# Substitutions in a nanobody against a leafhopper pyroglutamyl-peptidase I

The target, pyroglutamyl-peptidase I from Cicadellidae: MAALSETQPDEELNNLVCEARNTVIVTGFGPFQNHNINASWEAVRLLPSTGIESDLNICLVTEQIPVSYNDVGTKIPKLWNSYKPLLVVHVGVSHLARKITLEQAAQKSGYDRQDIYGQTPACNECCVGSTPLIRSGLDINQLSNTINSTSETVQTCLSDDAGRYLCEYIYYTSLSIDKTRSIFVHVPPLDQPYSAQQLAEGLAAIVRCLVQQLRDPQLDKVAIS

The starting nanobody (VHH): QVQLVESGGGLVQAGGSLRLSCAASGRTQNLIVMGWFRQAPGKEREIVGAINLIFIKTYYADSVRGRVTISRDYAQNTVYLQMNSLKPEDTAVYYCAAYGEGKNKLSTNQEDYAYWGQGTQVTVSS

This is the structural model for those sequences.
């Protein structure tokens, strides 16, 4: 019914009236080059089946994004504007990763690799934002520690370099809109070492932790140096 | 520093149901496990069940398996214990407990639990 957007318009209005923000958007990437199946989308596609919508009382929106600068540049701002989300999680595959990799920052410039349509962005940089480097305002270090201490299957690590391609481009786009509600997650290829289901369970755990951070008003009240 | 407050206890007839609540406040973002324990008069405190808050795995003691369910409401930082088909031997003070960091993913050992509520009385009449 409303697979690509919010459900019914009445449901979105009800969500805005009942809670300030309760939508979580999770994106994965579509196929590119030698990857007919993208691990990021396979994991995101399974995310609804993990039960986090009812568990967290959130509206989960999942979206597959083409590996295209133009599609990112048009679709991502529209998602933010339409849903006013509590949290945005972008997921991409990294063939070098062997753990779930939590990206801490994104750069504005350096996008000189062609996307699936042969394009690069104007001046090789993201067209939004003015800051050369934006760091997420989420407590990603705490997130990594929590996952690693409780997980029987997946492990996480931190990264400051998302690779200067569509993964970093989409991340910078969301960070420039709201760095306090944006994170990028790199996943390994399927079965190297995690199955799609294990990755989905890891993503669900990440969403649970971050929603809890965002709904804990005591962290906002503490002036932490 | 985490505070746990139980509610929902009371008197119920055998075969009946009760739902206990445990509301958590304070630095709850570090919590990994929440559990329910009970202590009947003259007996040692024993686990009833526990839930891993991150990966949503549950444990239930054999004495209550099939009759209880643990669920949670992340928006209100609340964990519930739904108890059905209650028996007189379920009469006890029920405690909510929790812990964070570094421990077993889902411990049944009360010594692993750092935070404790004050308890709520459940009395099952025959």
């Amino acid at each position: 019914m409303a697979a690509l957007s919010e459900t019914q318009p009445d449901e979105e209005l009800n969500n805005l009236v009942c809670e300030a923000r309760n939508t979580v958007i999770v994106t994965g990437f579509g196929p590119f080059q030698n990857h007919n199946i993208n691990a990021s989308w396979e994991a995101v596609r399974l995310l609804p089946s993990t039960g986090i919508e009812s568990d967290l009382n959130i509206c989960l929106v999942t979206e597959q994004i083409p590996v295209s600068y133009n599609d990112v540049g048009t679709k991502i701002p529209k998602l933010w504007n339409s849903y006013k989300p509590l949290l945005v999680v972008h997921v991409g595959v990294s063939h070098l990763a062997r753990k779930i990799t939590l990206e801490q920052a994104a750069q504005k410039s350096g996008y000189d690799r062609q996307d699936i349509y042969g394009q690069t962005p104007a001046c090789n940089e993201c067209c939004v934002g003015s800051t050369p480097l934006i760091r997420s305002g989420l407590d990603i270090n705490q997130l990594s520690n929590t996952i690693n201490s409780t997980s029987e299957t997946v492990q996480t690590c931190l990264s400051d370099d998302a690779g200067r391609y569509l993964c970093e481009y989409i991340y910078y786009t969301s960070l420039s809109i709201d760095k306090t509600r944006s994170i990028f997650v790199h996943v390994p290829p399927l079965d190297q070492p995690y199955s799609a289901q294990q990755l989905a369970e890891g993503l669900a755990a990440i969403v649970r932790c971050l929603v809890q951070q965002l709904r804990d008003p005591q962290l906002d009240k503490v002036a932490i140096s | 520093q985490v505070q746990l407050v139980e509610s929902g206890g009371g008197l119920v007839q055998a075969g009946g149901s009760l739902r206990l609540s445990c509301a958590a406040s304070g630095r709850t973002q570090n919590l990994i496990v929440m559990g329910w324990f009970r202590q009947a008069p003259g007996k040692e405190r024993e686990i009833v069940g526990a839930i891993n808050l991150i990966f949503i795995k549950t444990y239930y003691a054999d004495s209550v398996r099939g009759r209880v369910t643990i669920s949670r409401d992340y928006a209100q930082n609340t964990v519930y214990l739904q108890m059905n088909s209650l028996k007189p031997e379920d009469t006890a003070v029920y405690y909510c407990a929790a812990y964070g960091e570094g421990k077993n993913k889902l411990s049944t050992n009360q010594e692993d639990y750092a935070y404790w509520g004050q308890g709520t009385q459940v009395t099952v009449s025959s």

The site is mostly helical, taking in target residues Gln142 to Thr150 and Glu201 to Arg215, along with Asp55, Leu56 and nearby loops. At the start, binder Ile54, Phe55 and Ile56 in CDR2 lie against it, flanked by contacts from CDR1, CDR3 and the framework. Numbering is sequential along each chain and follows no antibody scheme.

Every structure and binding effect here comes from computation, and none has been measured. Each trial modifies the running best.

## Trial 1: I54T and F55I

Binder Ile54 rests on target Thr146, Ala205 and Cys209, and its backbone hydrogen-bonds to Arg208. Binder Phe55 lies against target Thr150, Ser151, Val154 and Ala205. What happens with threonine and isoleucine in their places?

The variant is a poorer predicted binder, and the starting design stays. No reliable binding mode emerges. Both substitutions remove nonpolar surface, so either could be responsible.

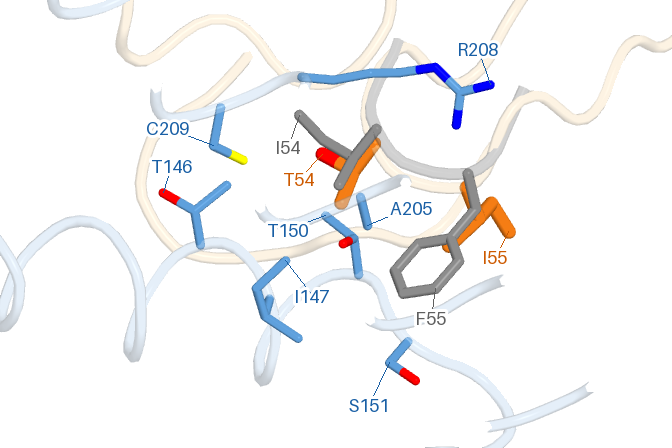
I54T and F55I overlaid on the earlier pose near target Thr150 and Ala205, with old side chains gray, new ones orange and target residues blue. Throughout, dashed lines are the polar contacts of just the one model drawn; the text follows the consensus of the predictions, so the two can differ.

## Trial 2: I32V and E101A

Binder Ile32 in CDR1 touches target Thr150, while binder Glu101 in CDR3 has no lasting partner. How do two smaller side chains fare?

The calculation favors the pair, which becomes the running best. Val32 keeps the Thr150 contact, and Ala101 grazes target Asn145, Thr146 and Ser149. Removing an unpaired charge beside the interface may help, though neither substitution is tested alone.

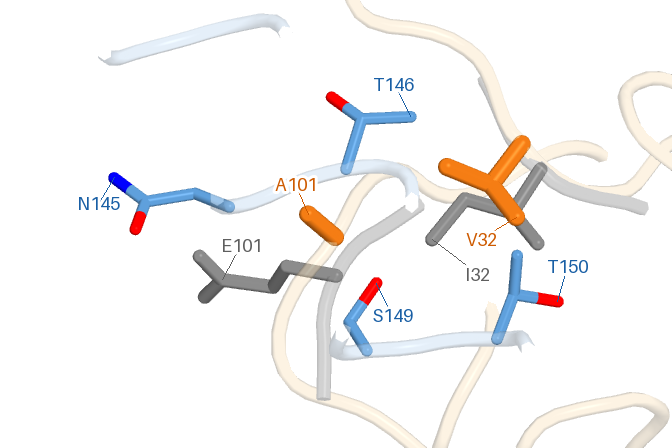
I32V and E101A with target Asn145, Thr146, Ser149 and Thr150.

## Trial 3: A101R and K103L

Binder Ala101 only skims target Asn145, Thr146 and Ser149, and binder Lys103 skims Ser149. Do arginine and leucine make a difference?

They are predicted to be harmless but no improvement, and are not kept. Arg101 reaches target Gln142 and hydrogen-bonds to Thr146, while Leu103 stays peripheral. Binder Thr28 and Asn30 lose their hydrogen bonds to target Gln212 and Gln142, so gains and losses may cancel.

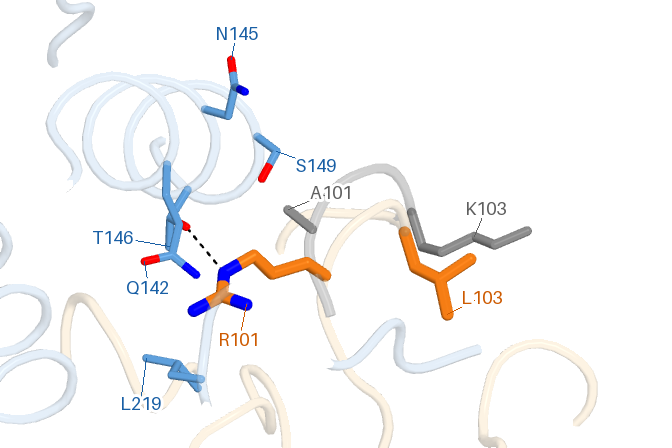
A101R and K103L near target Gln142, Thr146 and Ser149.

## Trial 4: G26V and F55S

Binder Gly26 in CDR1 brushes target Asp216 and Gln218, and binder Phe55 now sits on target Thr150, Ser151 and Ala205. What follows from valine at 26 and serine at 55?

The pair is predicted to destabilize the complex greatly and is dropped. The model finds no dependable placement. Serine cannot cover the surface that a phenyl ring does, and valine may restrict a loop that needs glycine's flexibility.

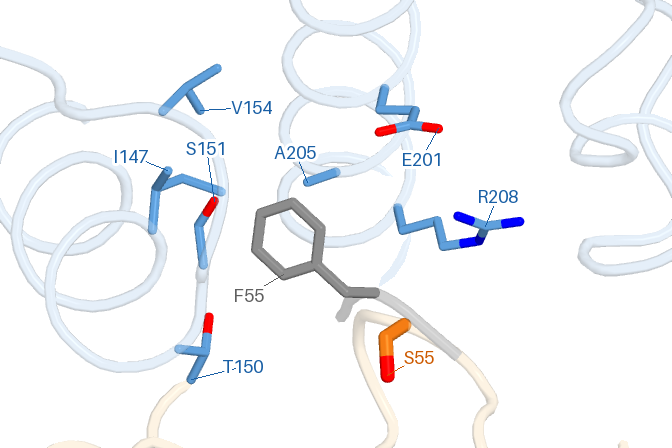
F55S near target Thr150, Ser151 and Ala205.

## Trial 5: G26D and F55L

Again binder Gly26 borders target Asp216 and Gln218, and binder Phe55 meets target Thr150, Ser151 and Ala205. What about aspartate and leucine?

This variant is far inferior by the score and is set aside. Its position on the target is uncertain. Leucine is hydrophobic but lacks a flat ring, and the new aspartate could repel target Asp216.

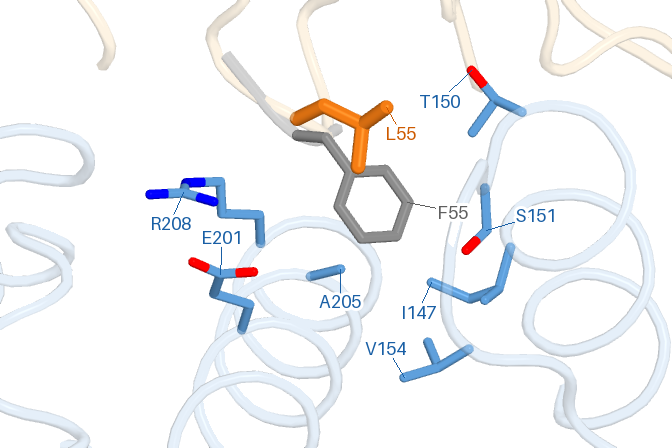
F55L overlaid on the earlier pose, near target Thr150, Ser151 and Ala205.

## Trial 6: F55L and G102K

Leucine again replaces binder Phe55 over target Thr150, Ser151 and Ala205, and lysine replaces binder Gly102, which just reaches target Ser149. How does this pairing do?

The calculation strongly disfavors it, leaving the running best unchanged. No trustworthy complex forms in the model. Since Gly26 is intact this time, loss of the ring becomes the likelier shared cause.

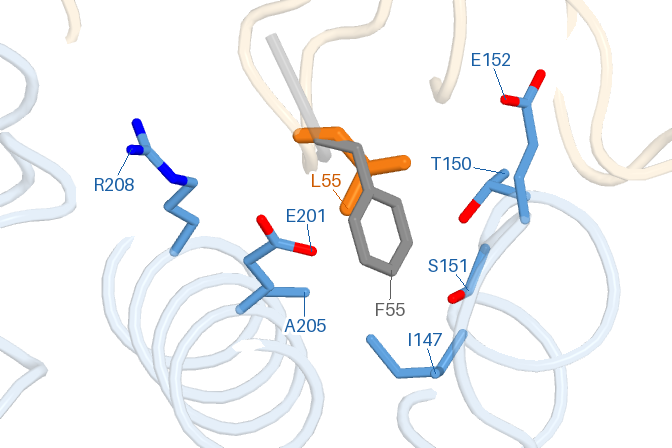
F55L with target Ile147, Thr150, Ser151 and Ala205.

## Trial 7: N30H and V32L

Binder Asn30 hydrogen-bonds to target Gln142, and binder Val32 touches target Thr150. What do histidine and leucine bring?

The predicted effect is about neutral, and neither is kept. His30 has no stable partner, while Leu32 still meets Thr150. Binder Asn52 loses its hydrogen bond to Thr150, and binder Lys105 gains one to the backbone of target Ser149. Position 32 appears to accept several aliphatic shapes.

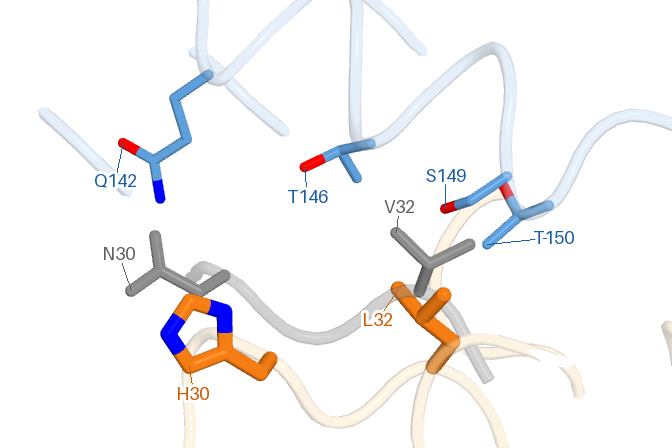
N30H and V32L near target Gln142 and Thr150.

## Trial 8: G26A and N52F

Binder Gly26 lies at the edge of target Asp216 and Gln218, and binder Asn52 in CDR2 hydrogen-bonds to target Thr150. What is the effect of alanine and phenylalanine?

Together they are predicted to be very harmful and are discarded. The binder has no convincing placement. The hydrogen bond was lost without penalty in trial 7, so crowding by the new ring, or the loss of Gly26, is a more plausible cause.

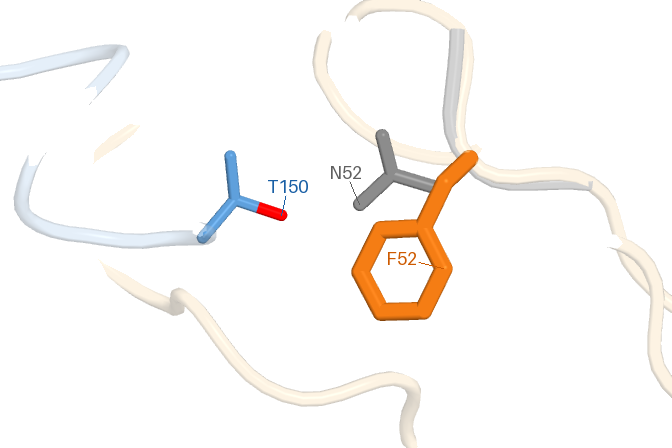
N52F overlaid on the earlier pose, with target Thr150.

## Trial 9: R27P and I56V

Binder Arg27 in CDR1 grazes target Val222, and binder Ile56 leans on target Arg208. How does the complex respond to proline and valine?

The variant is about level by the score, so the running best stands. Pro27 makes no persistent contact, Val56 still leans on Arg208, and binder Phe55 picks up target Ile147. The shorter branched side chain seems sufficient at 56.

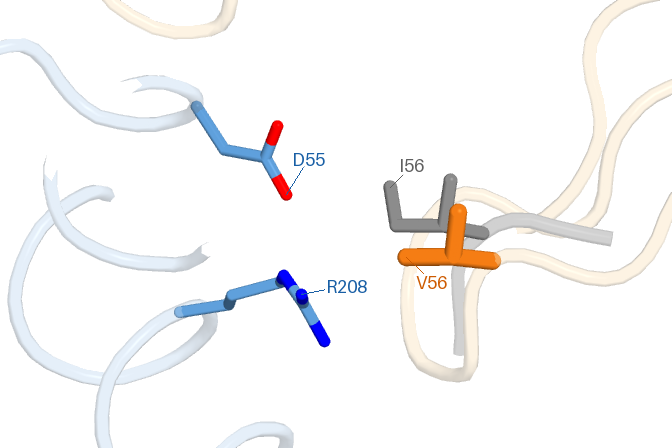
I56V with target Asp55 and Arg208.

## Trial 10: Q29S and I54V

Binder Gln29 rests on target Gln212. Binder Ile54 contacts target Thr146, Thr150, Ala205 and Cys209, with its backbone bonded to Arg208. What comes of shortening both?

The result is a better predicted binder and the new running best. Ser29 stays against Gln212. Val54 retains Ala205, Cys209 and the backbone bond, while binder Phe55 gains target Ile147 and binder Thr28 loses its backbone bond to Gln212. Valine may let CDR2 settle more snugly while staying nonpolar, unlike threonine, but Ser29 could equally explain the gain.

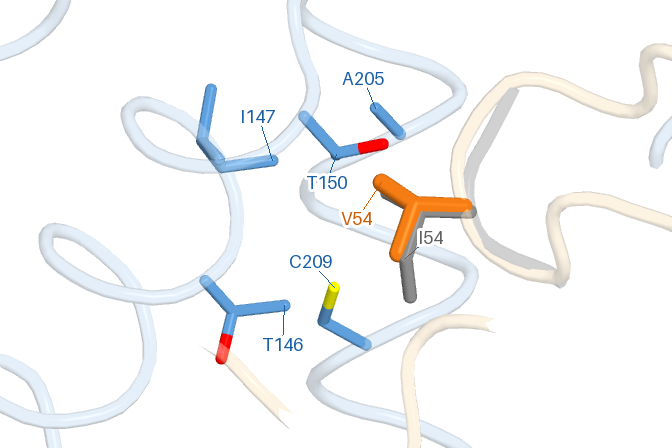
I54V near target Thr146, Ile147, Ala205 and Cys209.

## Trial 11: T28S and F55I

Binder Thr28 lightly contacts target Gln212 and Asp216, and binder Phe55 spans target Ile147, Thr150, Ser151, Val154 and Ala205. How do serine and isoleucine compare?

They make a much poorer predicted binder and are not carried forward. No well-defined pose results. T28S removes only a methyl group at the rim, so the missing ring is the stronger suspect.

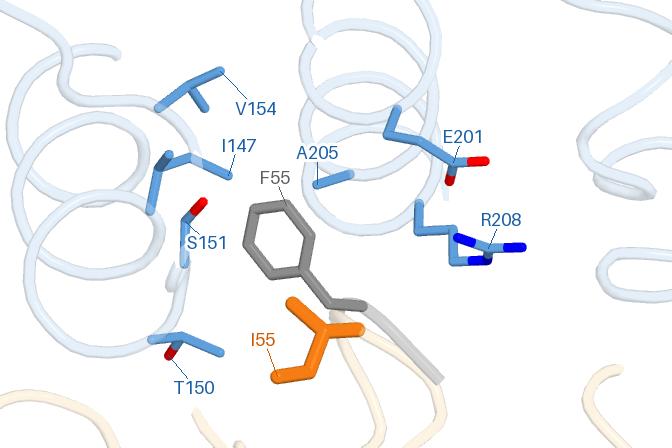
F55I among target Ile147, Thr150, Ser151, Val154 and Ala205.

## Trial 12: S29L and F55V

Binder Ser29 touches target Gln212, and binder Phe55 covers the same patch, from target Ile147 to Ala205. What do leucine at 29 and valine at 55 do?

They are predicted to destabilize the complex severely, and the running best remains. The model cannot place the binder with confidence. Valine is probably too small for this patch, although Leu29 may contribute.

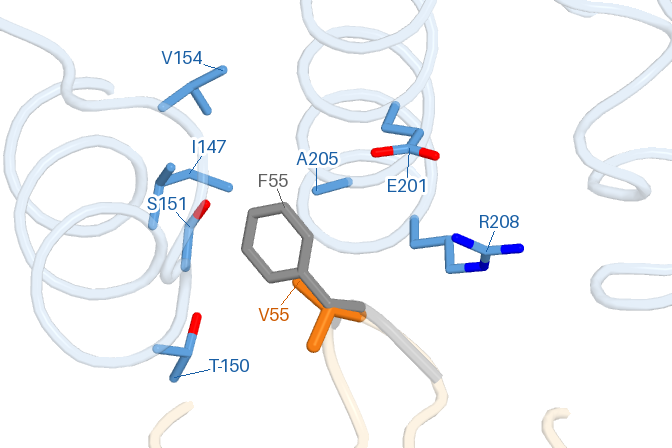
F55V near target Ile147, Thr150, Val154 and Ala205.

## Trial 13: N104G and Q110P

Binder Asn104 and Gln110, both in CDR3, have no consistent contact with the target. Do glycine and proline matter here?

The pair is predicted to be helpful and joins the running best. Gly104 brushes target Ser149 and Thr150, Pro110 stays clear, and binder Lys105 loses its hold on target Ser151. These contacts do not explain the gain, which may come from a change in loop shape.

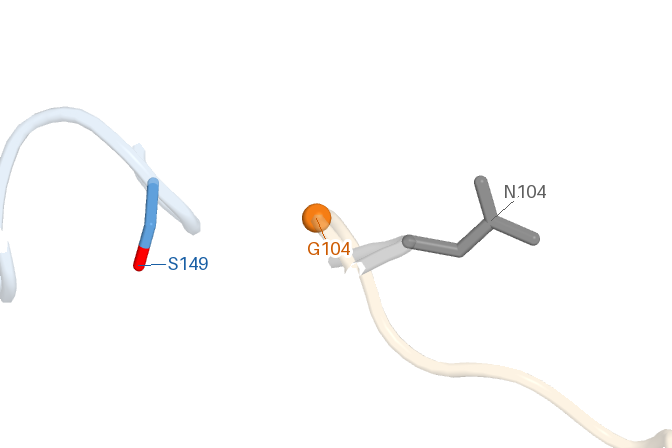
N104G with target Ser149.

## Trial 14: S29Y and A101L

Binder Ser29 now hydrogen-bonds to target Gln142 and Asp216 and touches Gln212. Binder Ala101 skims target Asn145, Thr146 and Ser149. What happens when both grow?

The calculation is roughly indifferent, and neither substitution is retained. Tyr29 lies against target Gln142, Gln212, Gln213 and Leu219, and Leu101 meets target Thr146. The broader packing may just repay the lost hydrogen bonds.

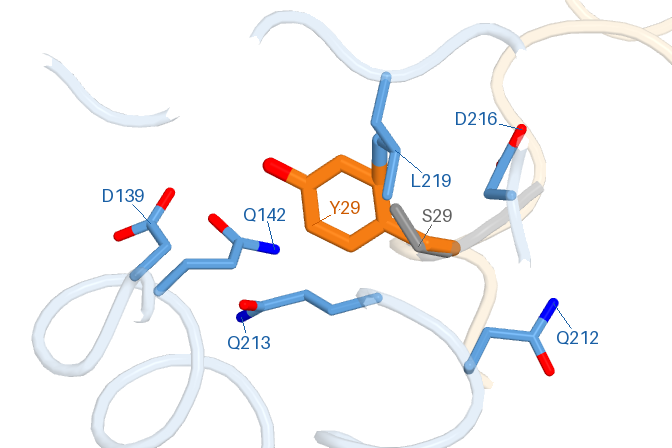
S29Y near target Gln142, Gln212, Gln213, Asp216 and Leu219.

## Trial 15: N30I and G102R

Binder Asn30 hydrogen-bonds to target Gln142, while binder Gly102 has no regular partner at this stage. How do isoleucine and arginine fare?

The variant is superior by the score and becomes the running best. Ile30 only grazes Gln142, and Arg102 only grazes target Ser149, but binder Arg27 now hydrogen-bonds to Gln142. The benefit may be indirect, through a rearranged CDR1, and cannot be assigned to either substitution.

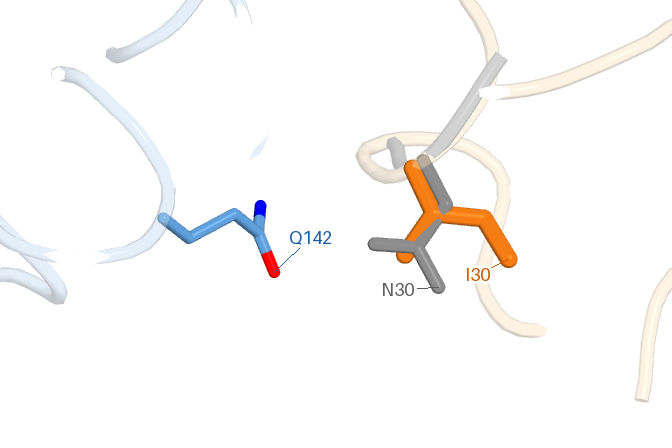
N30I with target Gln142.

## Trial 16: S29M and I30L

Binder Ser29 uses both backbone and side chain to hydrogen-bond with target Gln142 and Asp216, and it touches Gln212 and Gln213. Binder Ile30 brushes Gln142. What do methionine and leucine change?

The calculation disfavors them, and they are not kept. Met29 rests on target Gln212 and Asp216 without serine's hydrogen bonds, and Leu30 remains marginal. Binder Arg27 and Thr28 lose hydrogen bonds too. Methionine may disrupt this polar network without the compensating surface that tyrosine offers.

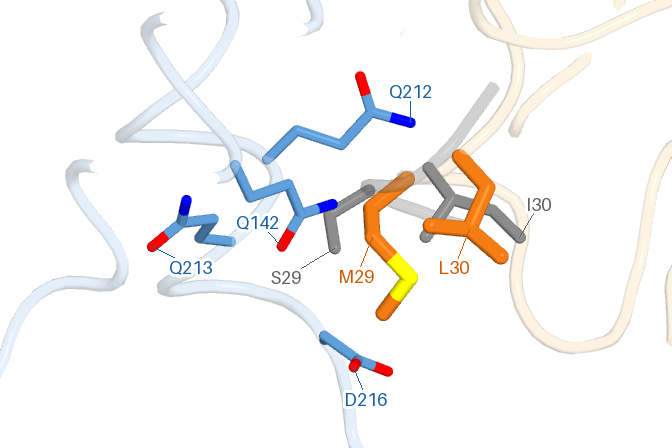
S29M and I30L with target Gln142, Gln212, Gln213 and Asp216.

## The final design

The best design overall comes from trial 15: QVQLVESGGGLVQAGGSLRLSCAASGRTSILVVMGWFRQAPGKEREIVGAINLVFIKTYYADSVRGRVTISRDYAQNTVYLQMNSLKPEDTAVYYCAAYGARKGKLSTNPEDYAYWGQGTQVTVSS

It carries Q29S, N30I, I32V, I54V, E101A, G102R, N104G and Q110P. It is a far better predicted binder than the start, and its interface is modelled with confidence.

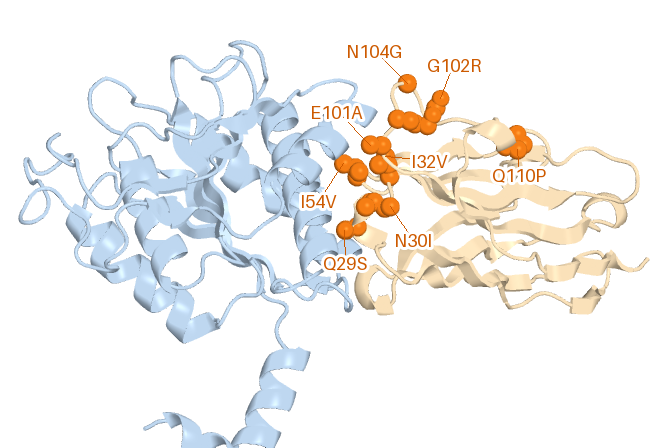
The whole final complex, with the target pale blue, the binder pale orange and side chains that differ from the start as orange spheres.

## What this target wants from a binder

The predictions favor a hydrophobic CDR2 core. Binder Phe55 lies on target Thr150, Ser151 and Ala205, and every variant with an aliphatic or small polar residue there fares worse, although each also carries a second substitution. Beside it, the calculations prefer a compact nonpolar residue such as binder Val54, which meets target Ala205 and Cys209 and bonds through its backbone to Arg208. Aliphatic side chains suit binder position 56, against target Arg208, and position 32, against target Thr150.

Around this core, the predictions favor polar partners. Binder Arg27, Thr28 and Ser29 form a hydrogen-bond network with target Gln142, Gln212 and Asp216, and binder Asn52 bonds to target Thr150. Salt bridges join binder Arg27 to target Asp139 and binder Lys57 to target Glu152. In the framework, binder Arg72 and Asn77 bond to target Gln212, while binder Tyr74 rests on target Asp55 and Leu56.

The calculations argue most clearly against giving up the ring at binder position 55. With less certainty, they argue against replacing Gly26, adding a bulky ring at 52, or placing threonine at 54 or methionine at 29. Larger side chains at binder position 101 add contacts but bring no predicted gain in the pairs tried.